Biochemist: This site is hard to match because charge and grease sit side by side. Acidic and basic side chains ring exposed strands that also carry nonpolar ones, so a binder must pair charges without burying any unpaired, and still cover the oily patches. The target is 3-hydroxybutyryl-CoA dehydratase from Negativicutes, perhaps one domain of it: MKEISKGDVFILPAKNVTQAMINHYADAAEDHNPLHIDPEFAKTTRFGGTIAHGMLSVAFIQELMIRTFGRVWLENGVIEVSFMAPVRPGEVITTEAKVTKAVPAEGQGDKLQIRMQVVCLNGKKEKVIKGTTEVIVS

The starting binder is an antibody Fv, heavy chain then light: VH: EVHLVESGGALVKPGGSLKLSCAASGFYIRNYLMSWVRQTPDKRLEWVATIIGIESSTYYPDSVKGQFTISRDNAKNTLYLQMSSLKSEDTAMYYCSIRRGHNKNYWGQGTSVTVSS VL: DVLMTQTPLSLPVSLGDQASISCKSSQSVDGGYFYNTLEWYLQKPGQSPKLLVYKVSNRASGVPDRFSGSGSGTDFTLKISRVEAEDLGTYYCFQLLGLTYAFGGGTKLEIK

This is the structural model for those sequences.
Amino acid sequence: MKEISKGDVFILPAKNVTQAMINHYADAAEDHNPLHIDPEFAKTTRFGGTIAHGMLSVAFIQELMIRTFGRVWLENGVIEVSFMAPVRPGEVITTEAKVTKAVPAEGQGDKLQIRMQVVCLNGKKEKVIKGTTEVIVS
Amino acid sequence: EVHLVESGGALVKPGGSLKLSCAASGFYIRNYLMSWVRQTPDKRLEWVATIIGIESSTYYPDSVKGQFTISRDNAKNTLYLQMSSLKSEDTAMYYCSIRRGHNKNYWGQGTSVTVSS
Amino acid sequence: DVLMTQTPLSLPVSLGDQASISCKSSQSVDGGYFYNTLEWYLQKPGQSPKLLVYKVSNRASGVPDRFSGSGSGTDFTLKISRVEAEDLGTYYCFQLLGLTYAFGGGTKLEIK
Repeated sequence: MKEISKGDVFILPAKNVTQAMINHYADAAEDHNPLHIDPEFAKTTRFGGTIAHGMLSVAFIQELMIRTFGRVWLENGVIEVSFMAPVRPGEVITTEAKVTKAVPAEGQGDKLQIRMQVVCLNGKKEKVIKGTTEVIVS
Repeated sequence: EVHLVESGGALVKPGGSLKLSCAASGFYIRNYLMSWVRQTPDKRLEWVATIIGIESSTYYPDSVKGQFTISRDNAKNTLYLQMSSLKSEDTAMYYCSIRRGHNKNYWGQGTSVTVSS
Repeated sequence: DVLMTQTPLSLPVSLGDQASISCKSSQSVDGGYFYNTLEWYLQKPGQSPKLLVYKVSNRASGVPDRFSGSGSGTDFTLKISRVEAEDLGTYYCFQLLGLTYAFGGGTKLEIK
């Protein structure tokens, strides 16, 4: 992990967001807001159809962090995000992280503090979520 | 300093199999986008396989899907390309390529594969 | 599948000439990705391709300022303002779209 340096990029392979995936997330998160799971209700809203939970996109970022850093992410990872656009059933979402800082962690011996910019993009290459992550690795 | 060294290229008969290796030094490969690219005798560059992430998600163009398998051994810090049912059009110089970032794109020196009777 | 169309296939020049190479993609490469959307490489005989330009218009370290990349969407151009002998070889455009690689067919820059 200590070879990680500013400018390094990590990618999570594309996820196909389906209504079934949204419904499974709704069950797991116990969030059944009809905006996400009821097409008849959702079509009357300004979105014109169902949309994914914002936290589903955050879960893609979490997955990328876990696949990159393993248990260390679960132990000390920090994530902050801004939601930029809705995610609709049928969209393909990619997730990318770029290291913006990799410096010795203050007061932690030879550990490295890593900060990243993160984005989720749809098939039109538009940002649906952006944010930062931070983790301390040894 | 990053080095990529391909090996395993050989002369093989049509229908044969071959496994190429790409040994990386200067970083651990498990965290980056890694690919094999071939250059045919007419100098055309063709992508043939990508592997990414710890879960080893793999991607292939239709032209080699089912024929080539990209893999890696993290303990040996090595990327592999298993080639089967080789045809004369698979004759090429095979490069491994690893992308750490937009200004951190590395290529090896290549290993030559010739498929001939 | 992304198709990259590179023109011309051969570009004979005199030293000191301006050279221009075109690359057209079948899909738009615009986006705010951290990866480069389009790159240019030079390959000399017996060598691996060497990066010249990344992110459409950024020169790689050590690349002279007579090289410039431009373009957006599906249309991209590499220009060499004054060709020198060391610039001869085969040029490739390249893009990374998601996790798939696409290369142009190459342009051989050679002396008339």

Structural biologist: I number each chain sequentially as shown, not by an antibody scheme; H: and L: mark the binder's chains. Both the structures and the effects on binding come from a prediction model scoring the interface; nothing here is measured. In the starting model, H:Arg100 and H:Lys104 form salt bridges with target Asp8, while L:Phe34 and L:Tyr35 cover the strands around target Val9 and Glu96.

Biochemist: The first edit is L:Tyr33 to Ser, in CDR-L1. The Tyr packs against target Glu96, Leu121 and Lys125. Is this candidate predicted to bind more or less avidly than the incumbent?

Structural biologist: More avidly, by the prediction, so Ser33 is carried forward. It gives up the Tyr's packing and hydrogen-bonds to target Glu96, while L:Tyr35 newly packs on target Phe10. My inference is that a small polar group suits the acidic Glu96 better than a bulky ring.

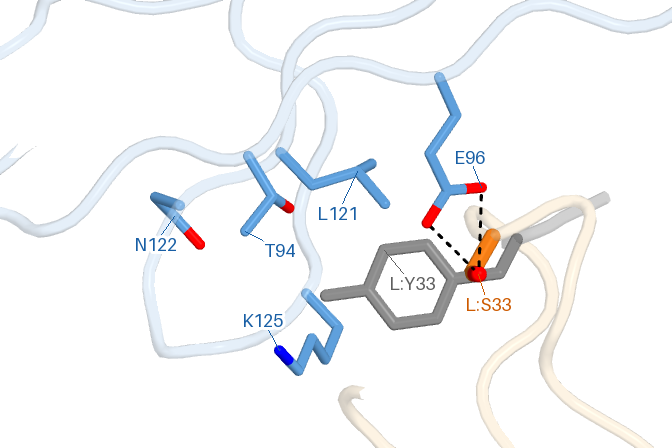
L:Tyr33 to Ser, with the old side chain in gray, the new one in orange and target residues including Glu96, Leu121 and Lys125 in blue. Only one of the repeated predictions is pictured each time, with dashes for its possible hydrogen bonds; the description keeps to bonds found in a majority of the models.

Biochemist: Next come three edits together: H:Tyr59 to Trp in CDR-H2, and L:Tyr35 to Gly and L:Asn36 to Tyr in CDR-L1. H:Tyr59 only grazes target Pro13, and L:Asn36 has no lasting contact. L:Tyr35 hydrogen-bonds to the backbone of target Val9 and packs on Val9, Phe10, Ile11 and Glu96. True or false: this candidate is predicted to bind less tightly than the incumbent?

Structural biologist: True, and by a large margin; the incumbent stays. The model can't place the complex with confidence, so there are no new contacts to read. Gly removes everything the Tyr35 side chain offered, which may contribute, but three edits moved at once.

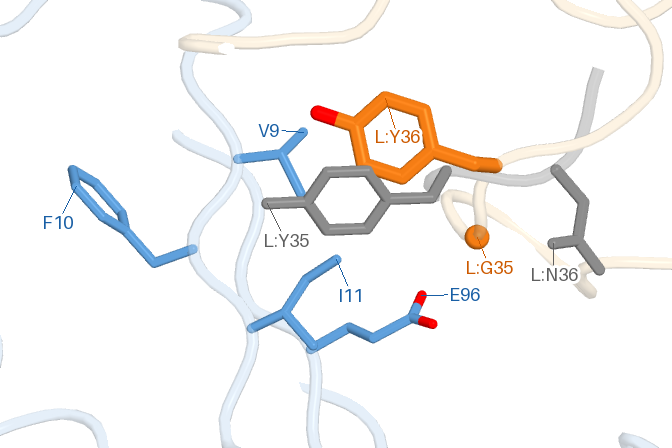
L:Tyr35 to Gly and L:Asn36 to Tyr, near target Val9, Phe10, Ile11 and Glu96.

Biochemist: Now L:Gly32 to Arg, in CDR-L1. The Gly lies lightly against target Val119, Leu121, Lys125 and Lys127. In the model, does the edit tighten or loosen the complex?

Structural biologist: It is predicted to loosen it greatly, so Gly32 stays. Again no trustworthy placement emerges. A likely reason is charge: Arg adds a positive group beside two target lysines.

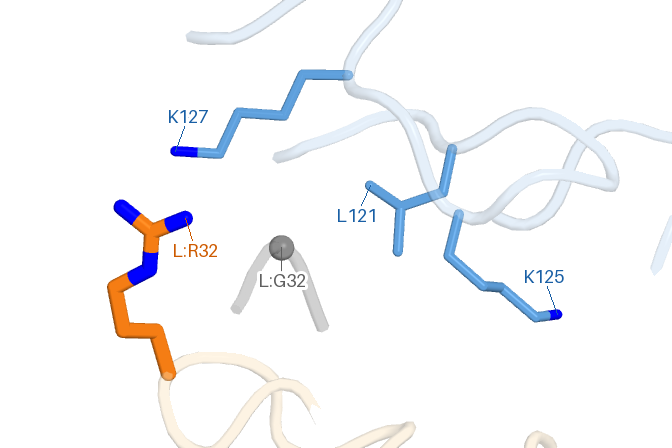
L:Gly32 to Arg, laid onto the earlier design's pose, near target Leu121, Lys125 and Lys127.

Biochemist: The next candidate pairs H:Tyr59 to Trp with L:Asp30 to Ser in CDR-L1. Tyr59 still only brushes target Pro13, and Asp30 has no steady contact. Is binding predicted to survive intact?

Structural biologist: No, it is predicted to weaken severely, and the incumbent is unchanged. The pose is unreliable once more. The old contacts are too slight to explain so large a drop, and neither edit is tested alone.

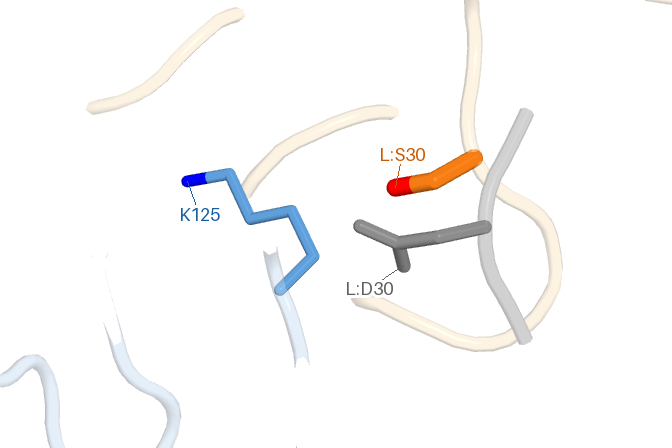
L:Asp30 to Ser, near target Lys125.

Biochemist: Then H:Arg100 to Lys in CDR-H3, with L:Phe34 to Met in CDR-L1. Arg100 bridges to target Asp8, hydrogen-bonds to the backbone of Glu3, and pairs backbone to backbone with Val9. Phe34 packs on target Val9, Glu96, Ala97, Lys98, Gln117 and Val119, and its own backbone hydrogen-bonds to Glu96. Is the candidate predicted to bind more or less avidly?

Structural biologist: Far less avidly, by the prediction, so both original residues stay. No confident arrangement survives to show new contacts. Lys keeps the positive charge and Met stays nonpolar, so neither property explains the loss, and the two edits can't be separated.

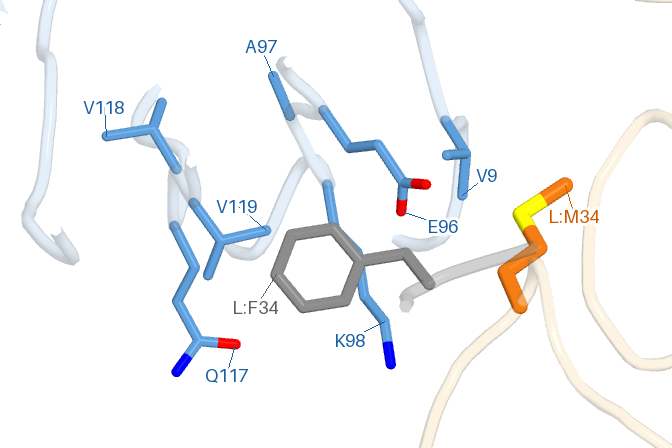
L:Phe34 to Met, laid onto the earlier design's pose, near target Val9, Glu96, Lys98, Gln117 and Val119.

Biochemist: Phe34 changes again, this time to His, alongside L:Asp30 to Gln. Phe34 has the same broad contacts as before, and Asp30 still has none that last. True or false: this candidate is predicted to bind less tightly than the incumbent?

Structural biologist: True, much less tightly, and the incumbent holds. The model gives no dependable pose. His, like Met, is smaller than Phe, so lost coverage is a possible reason, but each came with a partner.

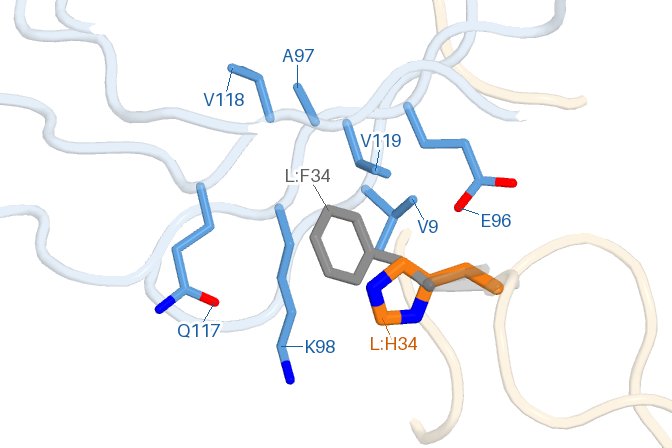
L:Phe34 to His, near target Val9, Glu96, Lys98, Gln117 and Val119.

Biochemist: Next, L:Gly32 to Arg returns with L:Tyr35 to Ser. Gly32 grazes target Val119, Leu121 and the two lysines; Tyr35 holds the backbone of Val9 and packs on Val9, Phe10, Ile11 and Glu96. Does the pair tighten or loosen the modelled complex?

Structural biologist: It loosens it greatly in the prediction, so neither edit is kept. The complex has no confident placement. Arg32 alone already fares far worse, so this result can't tell us what Ser35 adds.

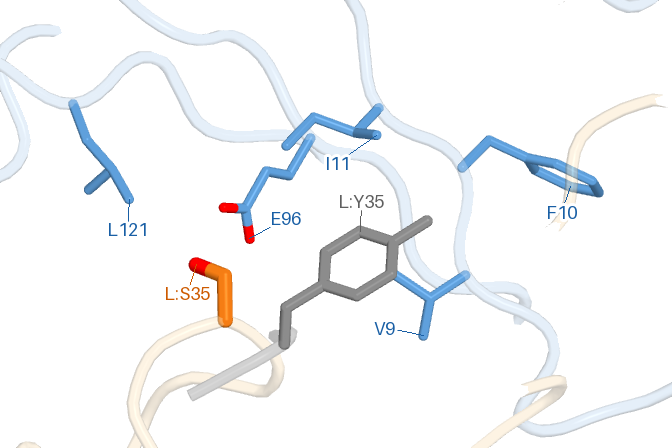
L:Tyr35 to Ser, laid onto the earlier design's pose, near target Val9, Phe10, Ile11 and Glu96.

Biochemist: Three edits follow: H:Ile54 to Val in CDR-H2, L:Gly31 to Glu in CDR-L1 and L:Ala60 to Leu in CDR-L2. Ile54 packs on target Arg67; the two light-chain residues have no steady contact. Is binding predicted to survive intact?

Structural biologist: Yes, and it improves in the prediction, so all three are carried forward. The contacts don't clearly say why. Val54 only skims Arg67, and Glu31 and Leu60 touch nothing steadily. Elsewhere, L:Tyr35 gains a hydrogen bond to the backbone of target Phe10 and H:Tyr28 gains one from its own backbone to Glu3, but packing on Pro13 by H:Ile52 and H:Ser57 disappears, as does L:Phe34's on Val9. No single edit can claim the gain.

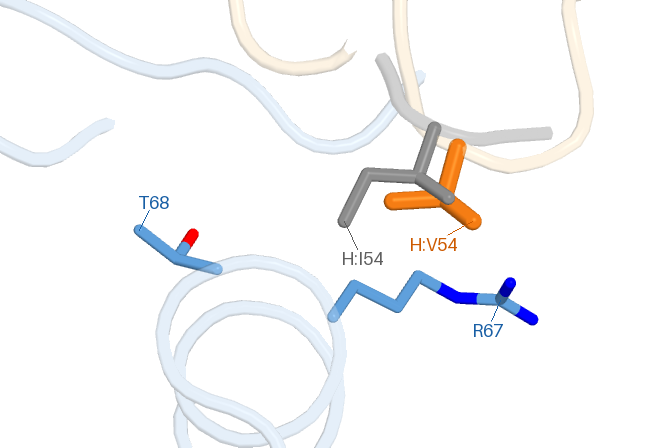
H:Ile54 to Val, near target Arg67 and Thr68.

Biochemist: Now two CDR-H1 edits, H:Tyr28 to Thr and H:Asn31 to Pro. Tyr28 packs on target Glu3 and hydrogen-bonds to it through its backbone; Asn31 packs on target Phe10. Is the candidate predicted to bind more or less avidly?

Structural biologist: More avidly, by the prediction, and both are carried forward. Thr28 keeps the backbone bond and adds a side-chain hydrogen bond to Glu3, while Pro31 still packs on Phe10. Nearby, H:Arg30 now hydrogen-bonds to the backbone of target Arg67 and Thr68, and H:Ile52 regains Pro13. Thr's small hydroxyl plausibly suits acidic Glu3, though the edits aren't separated.

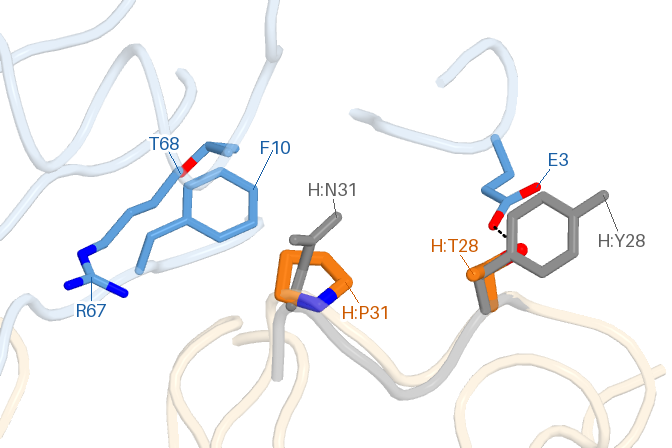
H:Asn31 to Pro and H:Tyr28 to Thr, near target Glu3, Phe10, Arg67 and Thr68.

Biochemist: Back to L:Gly32, now to Val. The Gly makes only slight contact with target Val119 and Lys127. True or false: this candidate is predicted to bind less tightly than the incumbent?

Structural biologist: False; it is predicted to bind more tightly, and Val32 is carried forward. It packs on target Leu121 and Lys127, and L:Tyr35 gains a hydrogen bond to the backbone of Ile11. I infer that a modest nonpolar side chain covers Leu121 without bringing a charge.

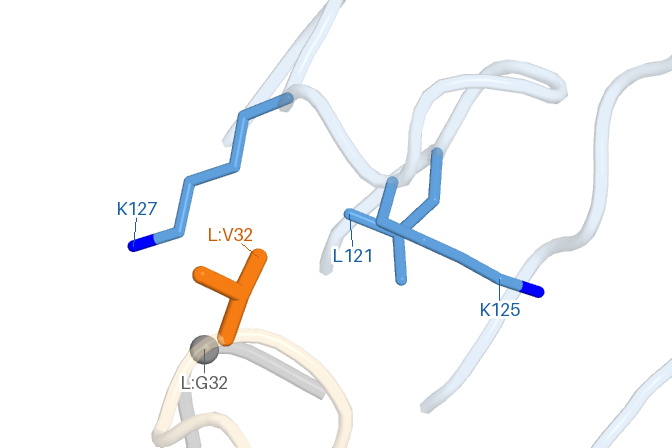
L:Gly32 to Val, near target Leu121, Lys125 and Lys127.

Biochemist: Then H:Tyr32 to Ser, in CDR-H1. This Tyr hydrogen-bonds to target Asp8 and packs on Asp8 and Phe10. Does the edit tighten or loosen the modelled complex?

Structural biologist: It is predicted to loosen it, plainly though not drastically, so Tyr32 stays. Ser32 has no steady contact. H:Arg100 gains a salt bridge with target Glu3 but loses its bond to that residue's backbone, H:Lys104 loses the backbone of Lys6, and H:Val54 loses Leu64. Ser is probably too small to replace the aromatic ring.

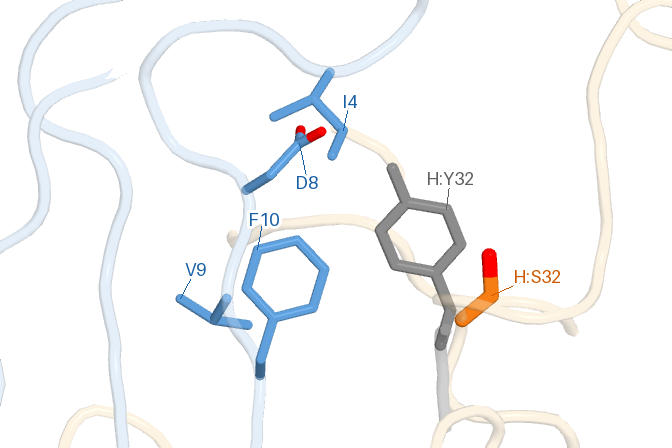
H:Tyr32 to Ser, near target Ile4, Asp8, Val9 and Phe10.

Biochemist: The next edit is L:Tyr35 to Arg, on its own. Tyr35 now hydrogen-bonds to the backbone of target Val9, Phe10 and Ile11, and packs on those three and Glu96. Is binding predicted to survive intact?

Structural biologist: No, it is predicted to weaken plainly, and Tyr35 stays. Arg35 packs only on Ile11. L:Phe34 picks up Val9 and Val119, but L:Leu99 lets go of Ile11. The likely cost is the Tyr's combination of aromatic packing and hydrogen bonding.

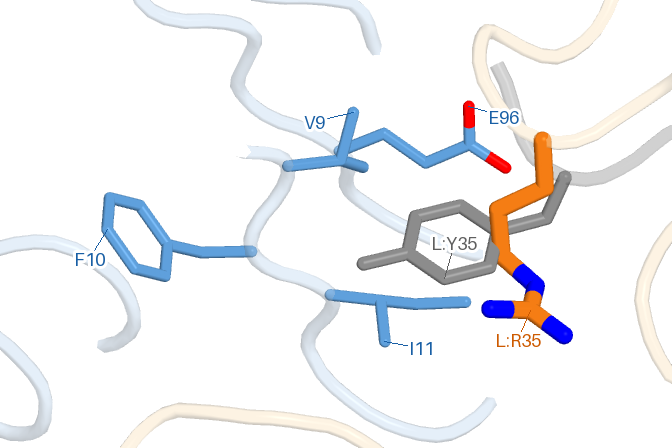
L:Tyr35 to Arg, near target Val9, Phe10, Ile11 and Glu96.

Biochemist: Now L:Val32 to Glu. The Val packs on target Leu121 and Lys127. Is this candidate predicted to bind more or less avidly?

Structural biologist: Far less avidly, by the prediction, so Val32 stays. Glu32 does form a salt bridge with Lys127, but its packing goes, along with L:Tyr35's bond to the backbone of Ile11 and H:Val54's packing on Leu64. I infer that one charge pair doesn't repay the lost nonpolar cover.

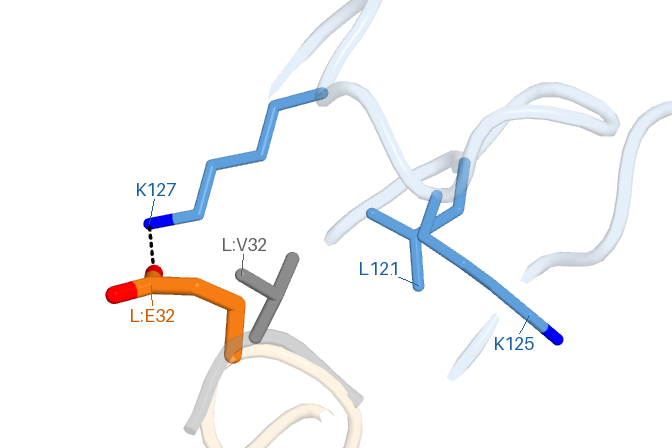
L:Val32 to Glu, near target Leu121, Lys125 and Lys127.

Biochemist: And H:Gly101 to Ala, in CDR-H3, where the Gly only skims target Gly7, Asp8 and Val9. True or false: this candidate is predicted to bind less tightly than the incumbent?

Structural biologist: False; binding is predicted to be about equal, and the incumbent keeps Gly101. Ala101 packs on Gly7, but H:Lys104 loses its salt bridge with Asp8 and its bond to the backbone of Lys6. Those changes may roughly cancel.

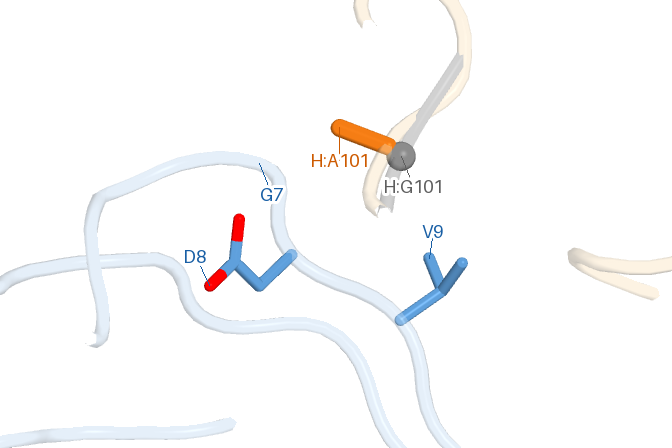
H:Gly101 to Ala, near target Gly7, Asp8 and Val9.

Biochemist: So which design stands at the end?

Structural biologist: The one with L:Val32, predicted to bind far better than the start. It carries H:Thr28, H:Pro31, H:Val54, L:Glu31, L:Val32, L:Ser33 and L:Leu60. Heavy chain then light: VH: EVHLVESGGALVKPGGSLKLSCAASGFTIRPYLMSWVRQTPDKRLEWVATIIGVESSTYYPDSVKGQFTISRDNAKNTLYLQMSSLKSEDTAMYYCSIRRGHNKNYWGQGTSVTVSS VL: DVLMTQTPLSLPVSLGDQASISCKSSQSVDEVSFYNTLEWYLQKPGQSPKLLVYKVSNRLSGVPDRFSGSGSGTDFTLKISRVEAEDLGTYYCFQLLGLTYAFGGGTKLEIK

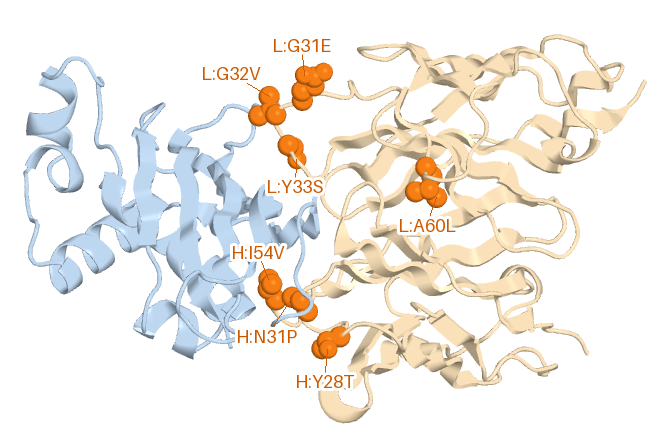
The whole final complex, target in pale blue and binder in pale orange, with the side chains that differ from the start shown as orange spheres.

Biochemist: What does this target want from a binder?

Structural biologist: The predictions favor an aromatic, hydrogen-bonding Tyr at H:32 and L:35, since the lone edits to Ser and Arg there both weaken the complex. At L:32 they favor a small nonpolar side chain: Val beats Gly, while Arg and Glu both fare far worse, so avoid charge there. At L:33, small and polar Ser beats Tyr beside Glu96.

Other lessons are softer. Keeping H:Arg100 and L:Phe34 looks prudent, but their replacements were only tried in company. H:Lys104, which meets Asp8 in the final model, was never varied. Thr at H:28 and Pro at H:31 are favored as a pair, and Val at H:54 only alongside L:Glu31 and L:Leu60. Trp at H:59 appears in two candidates that fail badly in the model, each with other edits, so it earns suspicion, not a verdict. Overall, the predictions favor positive charge facing Asp8, small polar groups by Glu3 and Glu96, and uncharged cover over Leu121.